# Side-chain edits in a minibinder against a radical SAM protein

The target is a radical SAM core domain-containing protein from Eubacteriales.

Target sequence: MKLWPDQKPYYSANQYFREIFGEKTYKISLDIGCTCPTRDGTKGTGGCTFCSSRGSGDFAIAGPLSIPEKINEAIRMVASKTVSDKYIAYLQSFSNTYGPVEQLVPVYEEILADGRIVGLSIGTRPDCLEDEMIKELSRLSESKPIWVELGLQTIHQKTADLFHRGYELPVFENAVARLNKAGIQVIVHLIVGLMGETYDDFMATVEYTANQPVSGVKLSMLHILKDSLLYKEYQEKPFPLLDEETYVKWVAEAITRLPQEMVVHRVTGDGNRENLAAPKWTINKRHVLNRLHSYMIKHGMYQGQNYK

Starting binder sequence: MKVKILFMRVIRWGKKKYLLVTALDEKNKPKYFQIRVKSEKELKRFKKLLKEFRGDMEEFEKLVEKLQ

Folding the sequences together gives this model.
Amino acid sequence: MKLWPDQKPYYSANQYFREIFGEKTYKISLDIGCTCPTRDGTKGTGGCTFCSSRGSGDFAIAGPLSIPEKINEAIRMVASKTVSDKYIAYLQSFSNTYGPVEQLVPVYEEILADGRIVGLSIGTRPDCLEDEMIKELSRLSESKPIWVELGLQTIHQKTADLFHRGYELPVFENAVARLNKAGIQVIVHLIVGLMGETYDDFMATVEYTANQPVSGVKLSMLHILKDSLLYKEYQEKPFPLLDEETYVKWVAEAITRLPQEMVVHRVTGDGNRENLAAPKWTINKRHVLNRLHSYMIKHGMYQGQNYK
Amino acid sequence: MKVKILFMRVIRWGKKKYLLVTALDEKNKPKYFQIRVKSEKELKRFKKLLKEFRGDMEEFEKLVEKLQ
Repeated sequence: MKLWPDQKPYYSANQYFREIFGEKTYKISLDIGCTCPTRDGTKGTGGCTFCSSRGSGDFAIAGPLSIPEKINEAIRMVASKTVSDKYIAYLQSFSNTYGPVEQLVPVYEEILADGRIVGLSIGTRPDCLEDEMIKELSRLSESKPIWVELGLQTIHQKTADLFHRGYELPVFENAVARLNKAGIQVIVHLIVGLMGETYDDFMATVEYTANQPVSGVKLSMLHILKDSLLYKEYQEKPFPLLDEETYVKWVAEAITRLPQEMVVHRVTGDGNRENLAAPKWTINKRHVLNRLHSYMIKHGMYQGQNYK
Repeated sequence: MKVKILFMRVIRWGKKKYLLVTALDEKNKPKYFQIRVKSEKELKRFKKLLKEFRGDMEEFEKLVEKLQ
């Protein structure tokens, strides 16, 4: 049985950020007004079927506020939880490298110039990473850490087509290779319980990810959001969703198949309670986390135990 | 009463490398250190010095400061 210093049987983001920054840090979500190629007509107009109207950034501070004002408001939203003045800015909504480099890089620079911001994590698509952008991110990362977060979700093209991901696996592999060469840490997003995917389908995605040159992974249950295309599809032709117990078992096994150096940034996603149609059990994030921890401890499970 | 190193890891940001060190102090509380590493020779030397270290946390912090 292996436990990390925070007593978790896996390498958590909290432990990882303490190693980098020396103290507890919090992610704060910002919206800088980007869109996606799946929404602007380049690869589609409706976005991914599971995305909300806000491009999966439902908790990001958005609107006409200046960058400093967005940072102030985002910090206020987490103030009851933190004893630190150090934050990681997270560009969550849409594809945040999708646009002219000369317009985006100054925004990243303005965020990084704030003394409370110790790092920048950029949510984007692997098909939105031109070499010029990667070069600029590499340069900026030498002053303050930069992560790129890529929405892979699954390796199975049939599933990816169903939710309109709009790119094939070689595009992801190329982006990861170029980011890794540039010294940029990559976090991969996976969705558990995608329509039509079995346990073995999910484990294949996990094992693929475990062997990619990426620094971390986020695991989230598929959410059906009331303002998503998936919600309409689900209402017309319901499909089974994982219950909490099954989700916990799948995630626990997935973690055992990850190398011990790979950071597990998240093991369940946050849903907007008002916008979440299904499954309802994910609303109680603390309960899900406690059940995962208890399940892994009870069964002697730990990260890397089954990594090959 | 002695410092215990739990692990050391190398991380890269752009062209810059750092040795990340997690150590327990005399009260078994974790402390975290980030050391800039400019070459493989330097990395090897720093790892050796840290692995061979024997002493309290105050002495360990002084060693780490010298490696900065």

All structures and binding effects described here are computed, not measured.

## The first strand and its neighbours

The first mutant changes binder arginine 12 to leucine. The arginine touches target Gly183 and hydrogen-bonds to the backbone of target Lys181, while its own backbone bonds to target Gln185. Incorporating this edit is predicted to reduce affinity sharply. No reliable pose emerges, perhaps because leucine's side chain cannot donate a hydrogen bond.

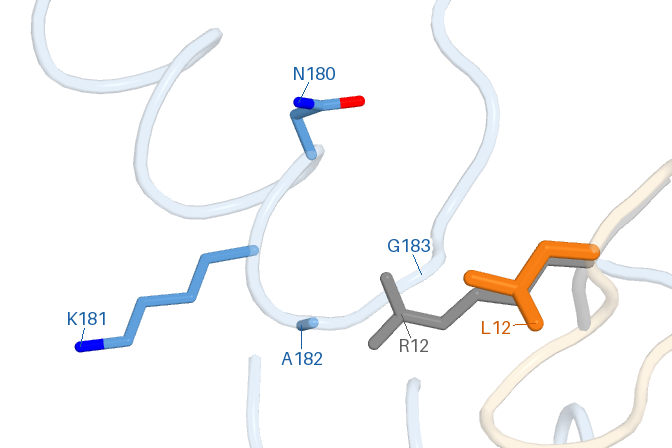
Arginine 12 to leucine near target Asn180 to Gly183, with the old side chain gray, the new one orange and target residues blue. Here and below, any dashes link polar atoms that lie close in one sampled model; a bond that most other predictions lack is treated as absent in the text.

The next mutant changes binder arginine 9 to asparagine and glutamine 34 to tyrosine. Arg9 hydrogen-bonds to target Tyr11 and forms a salt bridge with Glu19; Gln34 bonds to that glutamate's backbone and touches target Ile20. The pair merits attention because it is predicted to impair binding severely. The binder cannot be placed reliably, and either edit could be responsible.

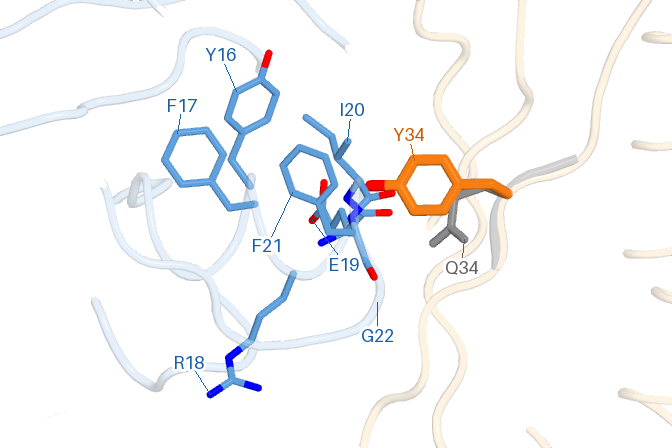
Glutamine 34 to tyrosine, overlaid on the earlier pose beside target Tyr16 to Gly22.

Binder leucine 20 to isoleucine is paired with tyrosine 32 to serine. Leu20 grazes target Glu19 and Ile20, and Tyr32 rests against target Arg18 and Glu19. The expected effect on affinity is strongly detrimental. The pose becomes uncertain, possibly through loss of the ring's broad surface, though the edits are not separated.

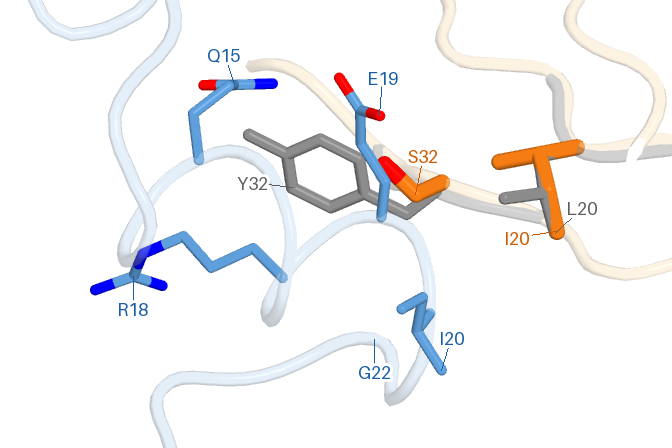
Leucine 20 to isoleucine and tyrosine 32 to serine, overlaid on the earlier pose near target Arg18, Glu19 and Ile20.

Binder arginine 9 to lysine replaces the partner of target Tyr11 and Glu19. The predicted verdict is an improved binder, and this mutant becomes the current lead. Lysine keeps the Tyr11 hydrogen bond without the salt bridge, and binder Phe7 now touches Glu19. The slimmer cation may fit better, although the contacts do not clearly explain the gain.

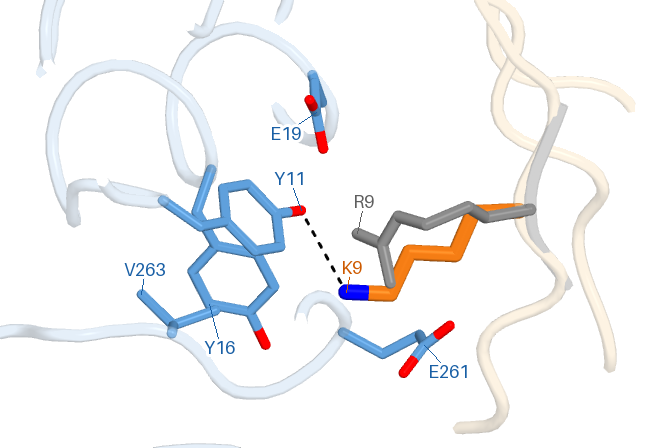
Arginine 9 to lysine among target Tyr11, Tyr16, Glu19 and Glu261.

Binder leucine 20 to alanine shortens a side chain that only brushes target Glu19 and Ile20. Incorporating it is expected to reduce affinity greatly. No dependable pose remains. Such light contact explains little, so the leucine may instead support neighbouring binder side chains.

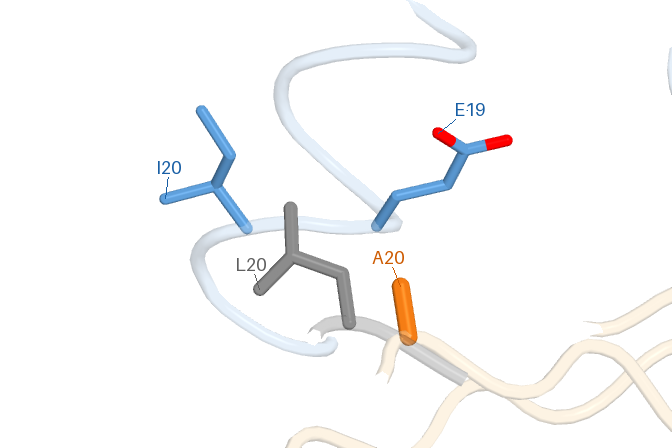
Leucine 20 to alanine beside target Glu19 and Ile20.

## The hairpin and the helix-facing sheet

Binder arginine 12 to lysine accompanies tryptophan 13 to histidine. In the current lead, Arg12 bonds to the backbone of target Asn180 and Lys181, and Trp13 lies against target Ser141, Pro145 and Gln185. This combination is notable because it is predicted to weaken binding drastically. Its placement is unresolved; fewer hydrogen-bond donors, a more polar ring or both could be the cause.

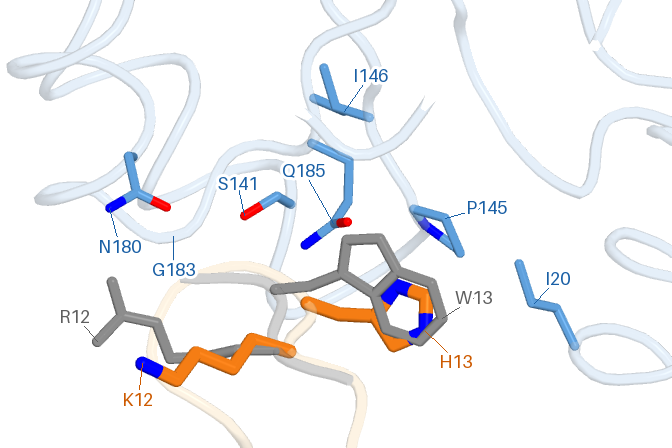
Arginine 12 to lysine and tryptophan 13 to histidine, overlaid on the earlier pose near target Ser141, Pro145, Asn180 and Gln185.

Another mutant changes binder phenylalanine 7 to histidine and proline 30 to leucine. Phe7 touches target Glu19, while Pro30 has no lasting target contact. The computed effect on affinity is beneficial, and both edits enter the current lead. His7 hydrogen-bonds to Glu19 and meets target Pro5 and Tyr11, and Leu30 also reaches Pro5. Binder Lys9 trades its Tyr11 hydrogen bond for packing against target Tyr11 and Tyr16 and a bond to the Glu261 backbone. A polar ring beside the carboxylate and added nonpolar contact could both contribute.

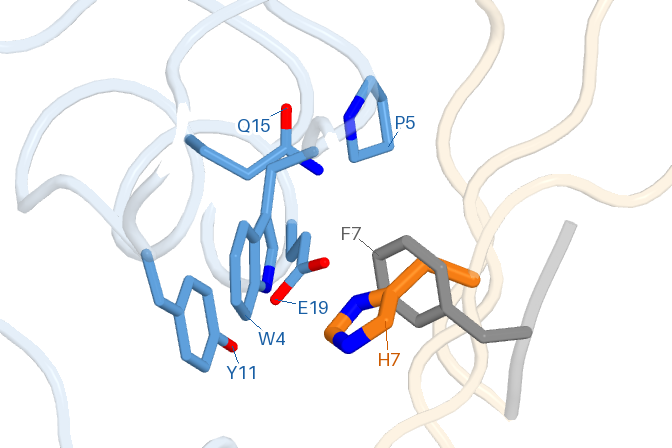
Phenylalanine 7 to histidine near target Pro5, Tyr11 and Glu19.

Binder isoleucine 11 to methionine comes with lysine 16 to glutamate. Ile11 sits against target Tyr16 and Gln185; Lys16 touches target Glu142 and bonds to its backbone. The predicted verdict is a much impaired binder. The pose changes, with Met11 against target Pro213 and Val214 and Glu16 lacking a stable partner. Repulsion from Glu142 or a poorer fit at position 11 may be responsible.

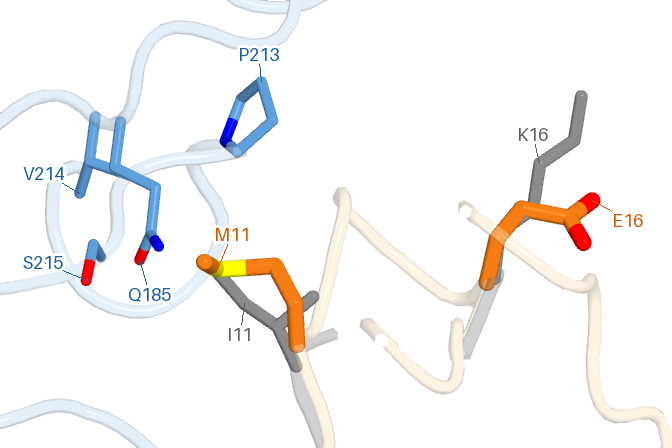
Isoleucine 11 to methionine and lysine 16 to glutamate near target Gln185, Pro213 and Val214, with the old binder overlaid on the new pose.

Binder glutamine 34 to tyrosine now appears alone, replacing the residue that touches target Ile20 and bonds to the Glu19 backbone. Incorporating it is predicted to lower affinity steeply. No convincing pose is found, suggesting that a rigid ring cannot reproduce the flexible amide's bond.

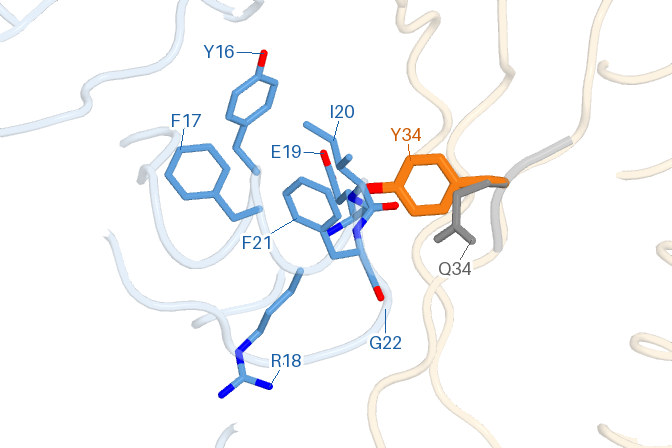
Glutamine 34 to tyrosine, overlaid on the earlier pose near target Glu19, Ile20 and Phe21.

Binder histidine 7 to serine joins lysine 9 to serine. His7 contacts target Pro5, Tyr11 and Glu19, while Lys9 lies against target Tyr11 and Tyr16 and forms a salt bridge with Glu261. The pair deserves a look because it is predicted to impair binding heavily. The binder has no settled placement, probably because the serines together leave too much of this patch uncovered.

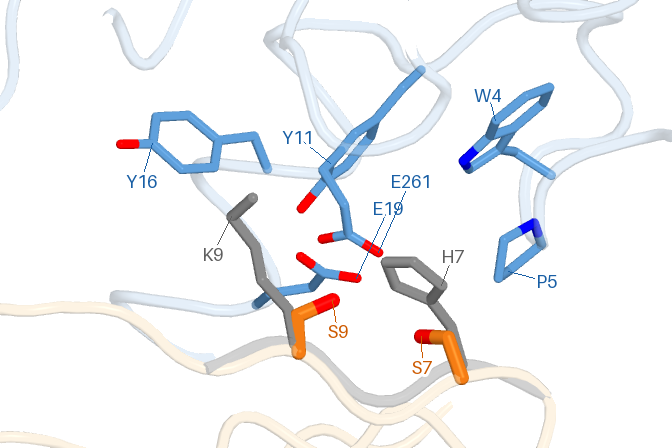
Histidine 7 to serine and lysine 9 to serine, overlaid on the earlier pose near target Pro5, Tyr11, Glu19 and Glu261.

Binder lysine 9 to arginine is combined with lysine 17 to arginine. Lys9 spans target Tyr11, Tyr16 and Glu261, whereas Lys17 has no persistent partner. The expected effect on affinity is detrimental. Arg9 keeps the Glu261 bonds and hydrogen-bonds to Tyr11 but loses Tyr16, and binder Trp13 and Leu20 lose target Ile20. Arg17 stays unengaged. Together with the earlier single edit, this suggests that lysine fits position 9 better.

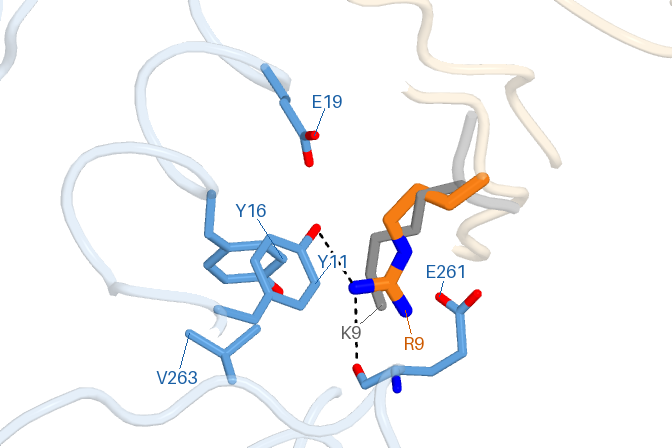
Lysine 9 to arginine among target Tyr11, Tyr16 and Glu261.

Binder glutamine 34 to tryptophan replaces the amide beside target Glu19 and Ile20. The computed verdict is a severely impaired binder. As with tyrosine, no reliable pose results, so the site probably has little tolerance for bulky rings.

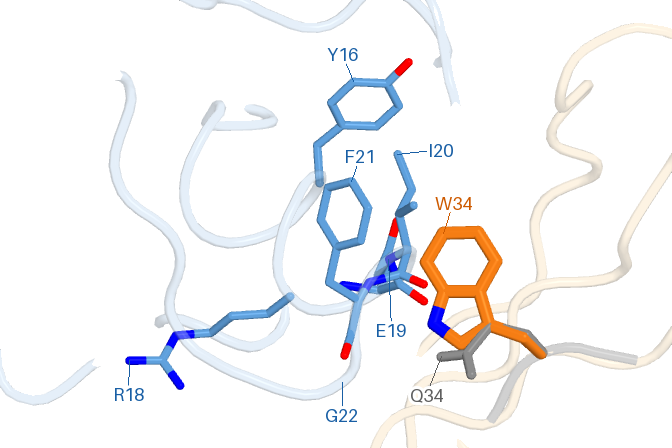
Glutamine 34 to tryptophan, overlaid on the earlier pose near target Glu19, Ile20 and Phe21.

## The turn and the flanking ring positions

Binder histidine 7 to tyrosine is paired with lysine 15 to arginine. His7 contacts target Pro5, Tyr11 and Glu19, and the Lys15 backbone bonds to target Glu142. Incorporating both is predicted to leave affinity about the same, so the current lead stands. Tyr7 hydrogen-bonds to target Gln15 and Glu19, and Arg15 adds a salt bridge with Glu142. Lost packing against target Tyr11, Tyr16 and Ile20 may offset these additions.

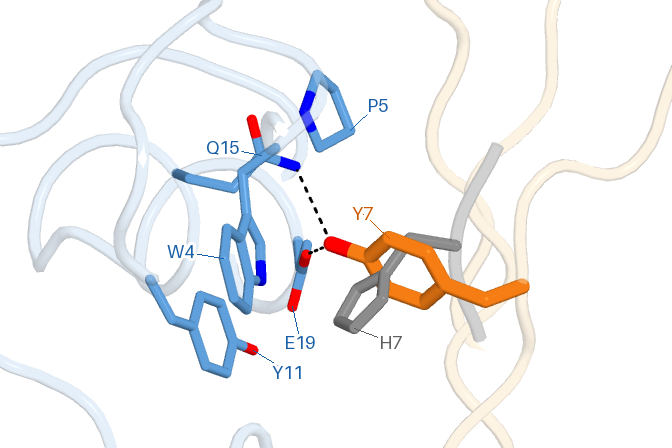
Histidine 7 to tyrosine near target Pro5, Gln15 and Glu19.

Binder glycine 14 to alanine accompanies tyrosine 32 to tryptophan. The Gly14 backbone bonds to target Ser141 and Gly183, and Tyr32 covers target Arg18, Glu19 and Gly22. This mutant is of interest because it is predicted to impair binding greatly. Its pose is undetermined. The added methyl could strain the turn, or the larger ring could crowd the target helix.

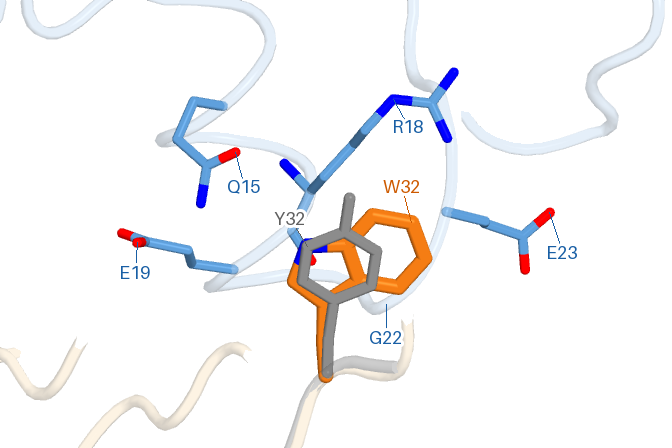
Tyrosine 32 to tryptophan, overlaid on the earlier pose near target Arg18, Glu19 and Gly22.

Binder tryptophan 13 to glutamine removes a ring that contacts target Ile20, Ser141, Pro145 and Gln185. The predicted effect on affinity is strongly detrimental. No credible pose emerges, probably because a flexible polar chain covers the nonpolar Ile20 and Pro145 poorly.

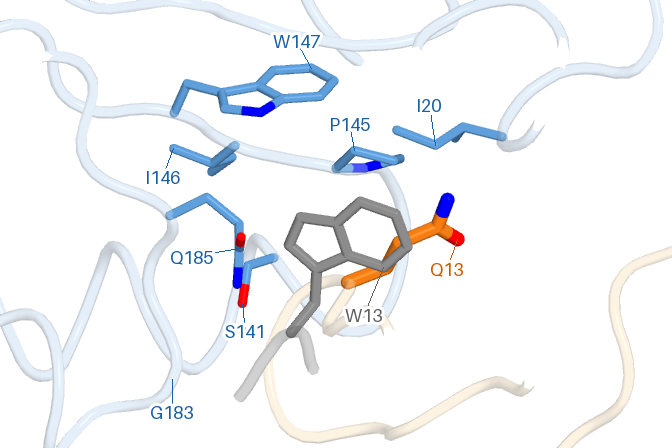
Tryptophan 13 to glutamine, overlaid on the earlier pose near target Ile20, Ser141, Pro145 and Gln185.

Binder lysine 9 to serine returns with lysine 15 to methionine. Lys9 contacts target Tyr11, Tyr16 and Glu261, and Lys15 bonds through its backbone to target Glu142. The expected verdict is an impaired binder. Ser9 hydrogen-bonds to target Tyr11 and Glu19 but misses Tyr16 and Glu261. Met15 disengages, binder Lys16 loses its bond to Glu142, and binder Trp13 loses target Ser141 and Gln185. Removing positive charge near either glutamate could explain the decline.

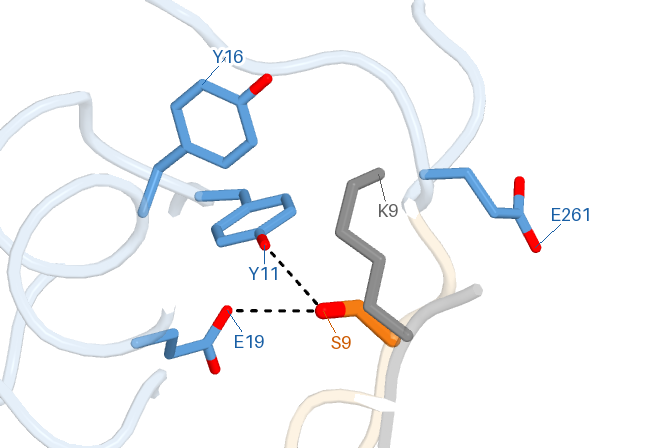
Lysine 9 to serine among target Tyr11, Tyr16, Glu19 and Glu261.

Binder leucine 6 to valine is combined with tryptophan 13 to phenylalanine. Leu6 touches target Pro5, and Trp13 meets target Ile20, Ser141, Pro145 and Gln185. Incorporating the pair is predicted to boost affinity, and both edits pass into the current lead. Val6 keeps Pro5, while Phe13 retains the tryptophan's partners and adds target Trp147. Binder Arg12 gains target Gly183 but loses its Asn180 bond. A compact nonpolar ring may seat better here, although the valine could also contribute.

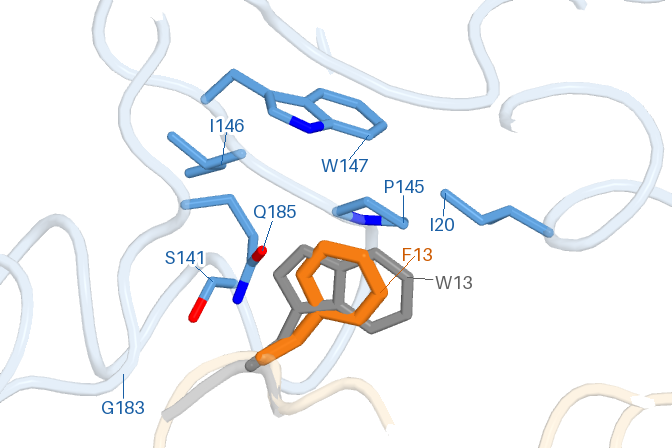
Tryptophan 13 to phenylalanine among target Ile20, Pro145, Trp147 and Gln185.

## The complete interface

This last mutant is the best overall and is predicted to bind far better than the starting design, with a confidently modelled interface. It carries Val6, His7, Lys9, Phe13 and Leu30.

Final binder sequence: MKVKIVHMKVIRFGKKKYLLVTALDEKNKLKYFQIRVKSEKELKRFKKLLKEFRGDMEEFEKLVEKLQ

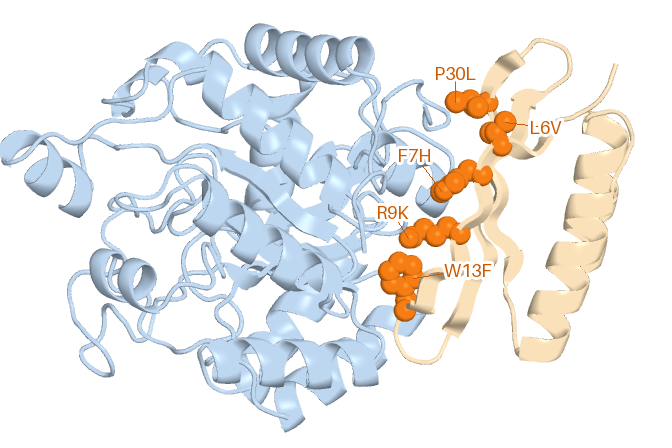
The final complex, with the target pale blue, the binder pale orange and side chains that differ from the start as orange spheres.

Near the target's N-terminus, the predictions favor a hydrogen-bonding ring at binder position 7 facing Glu19, and lysine at 9 reaching past Tyr11 and Tyr16 to Glu261. Aliphatic residues at binder positions 6 and 30 meet target Pro5. Along the target helix bearing Glu19, they favor keeping binder Ile11, Leu20, Tyr32 and Gln34.

At the hairpin, they favor binder Arg12 against the target backbone and a nonpolar ring at 13 over target Ile20, Pro145 and Trp147. The preferred turn keeps binder Gly14, with cations at 15 and 16 beside target Glu142.

Single edits argue against leucine at binder position 12, glutamine at 13, alanine at 20 and large rings at 34. The cases against serine at 7 or 9, acid at 16, and changes at 11, 14 or 32 are less certain, because they rest on paired edits.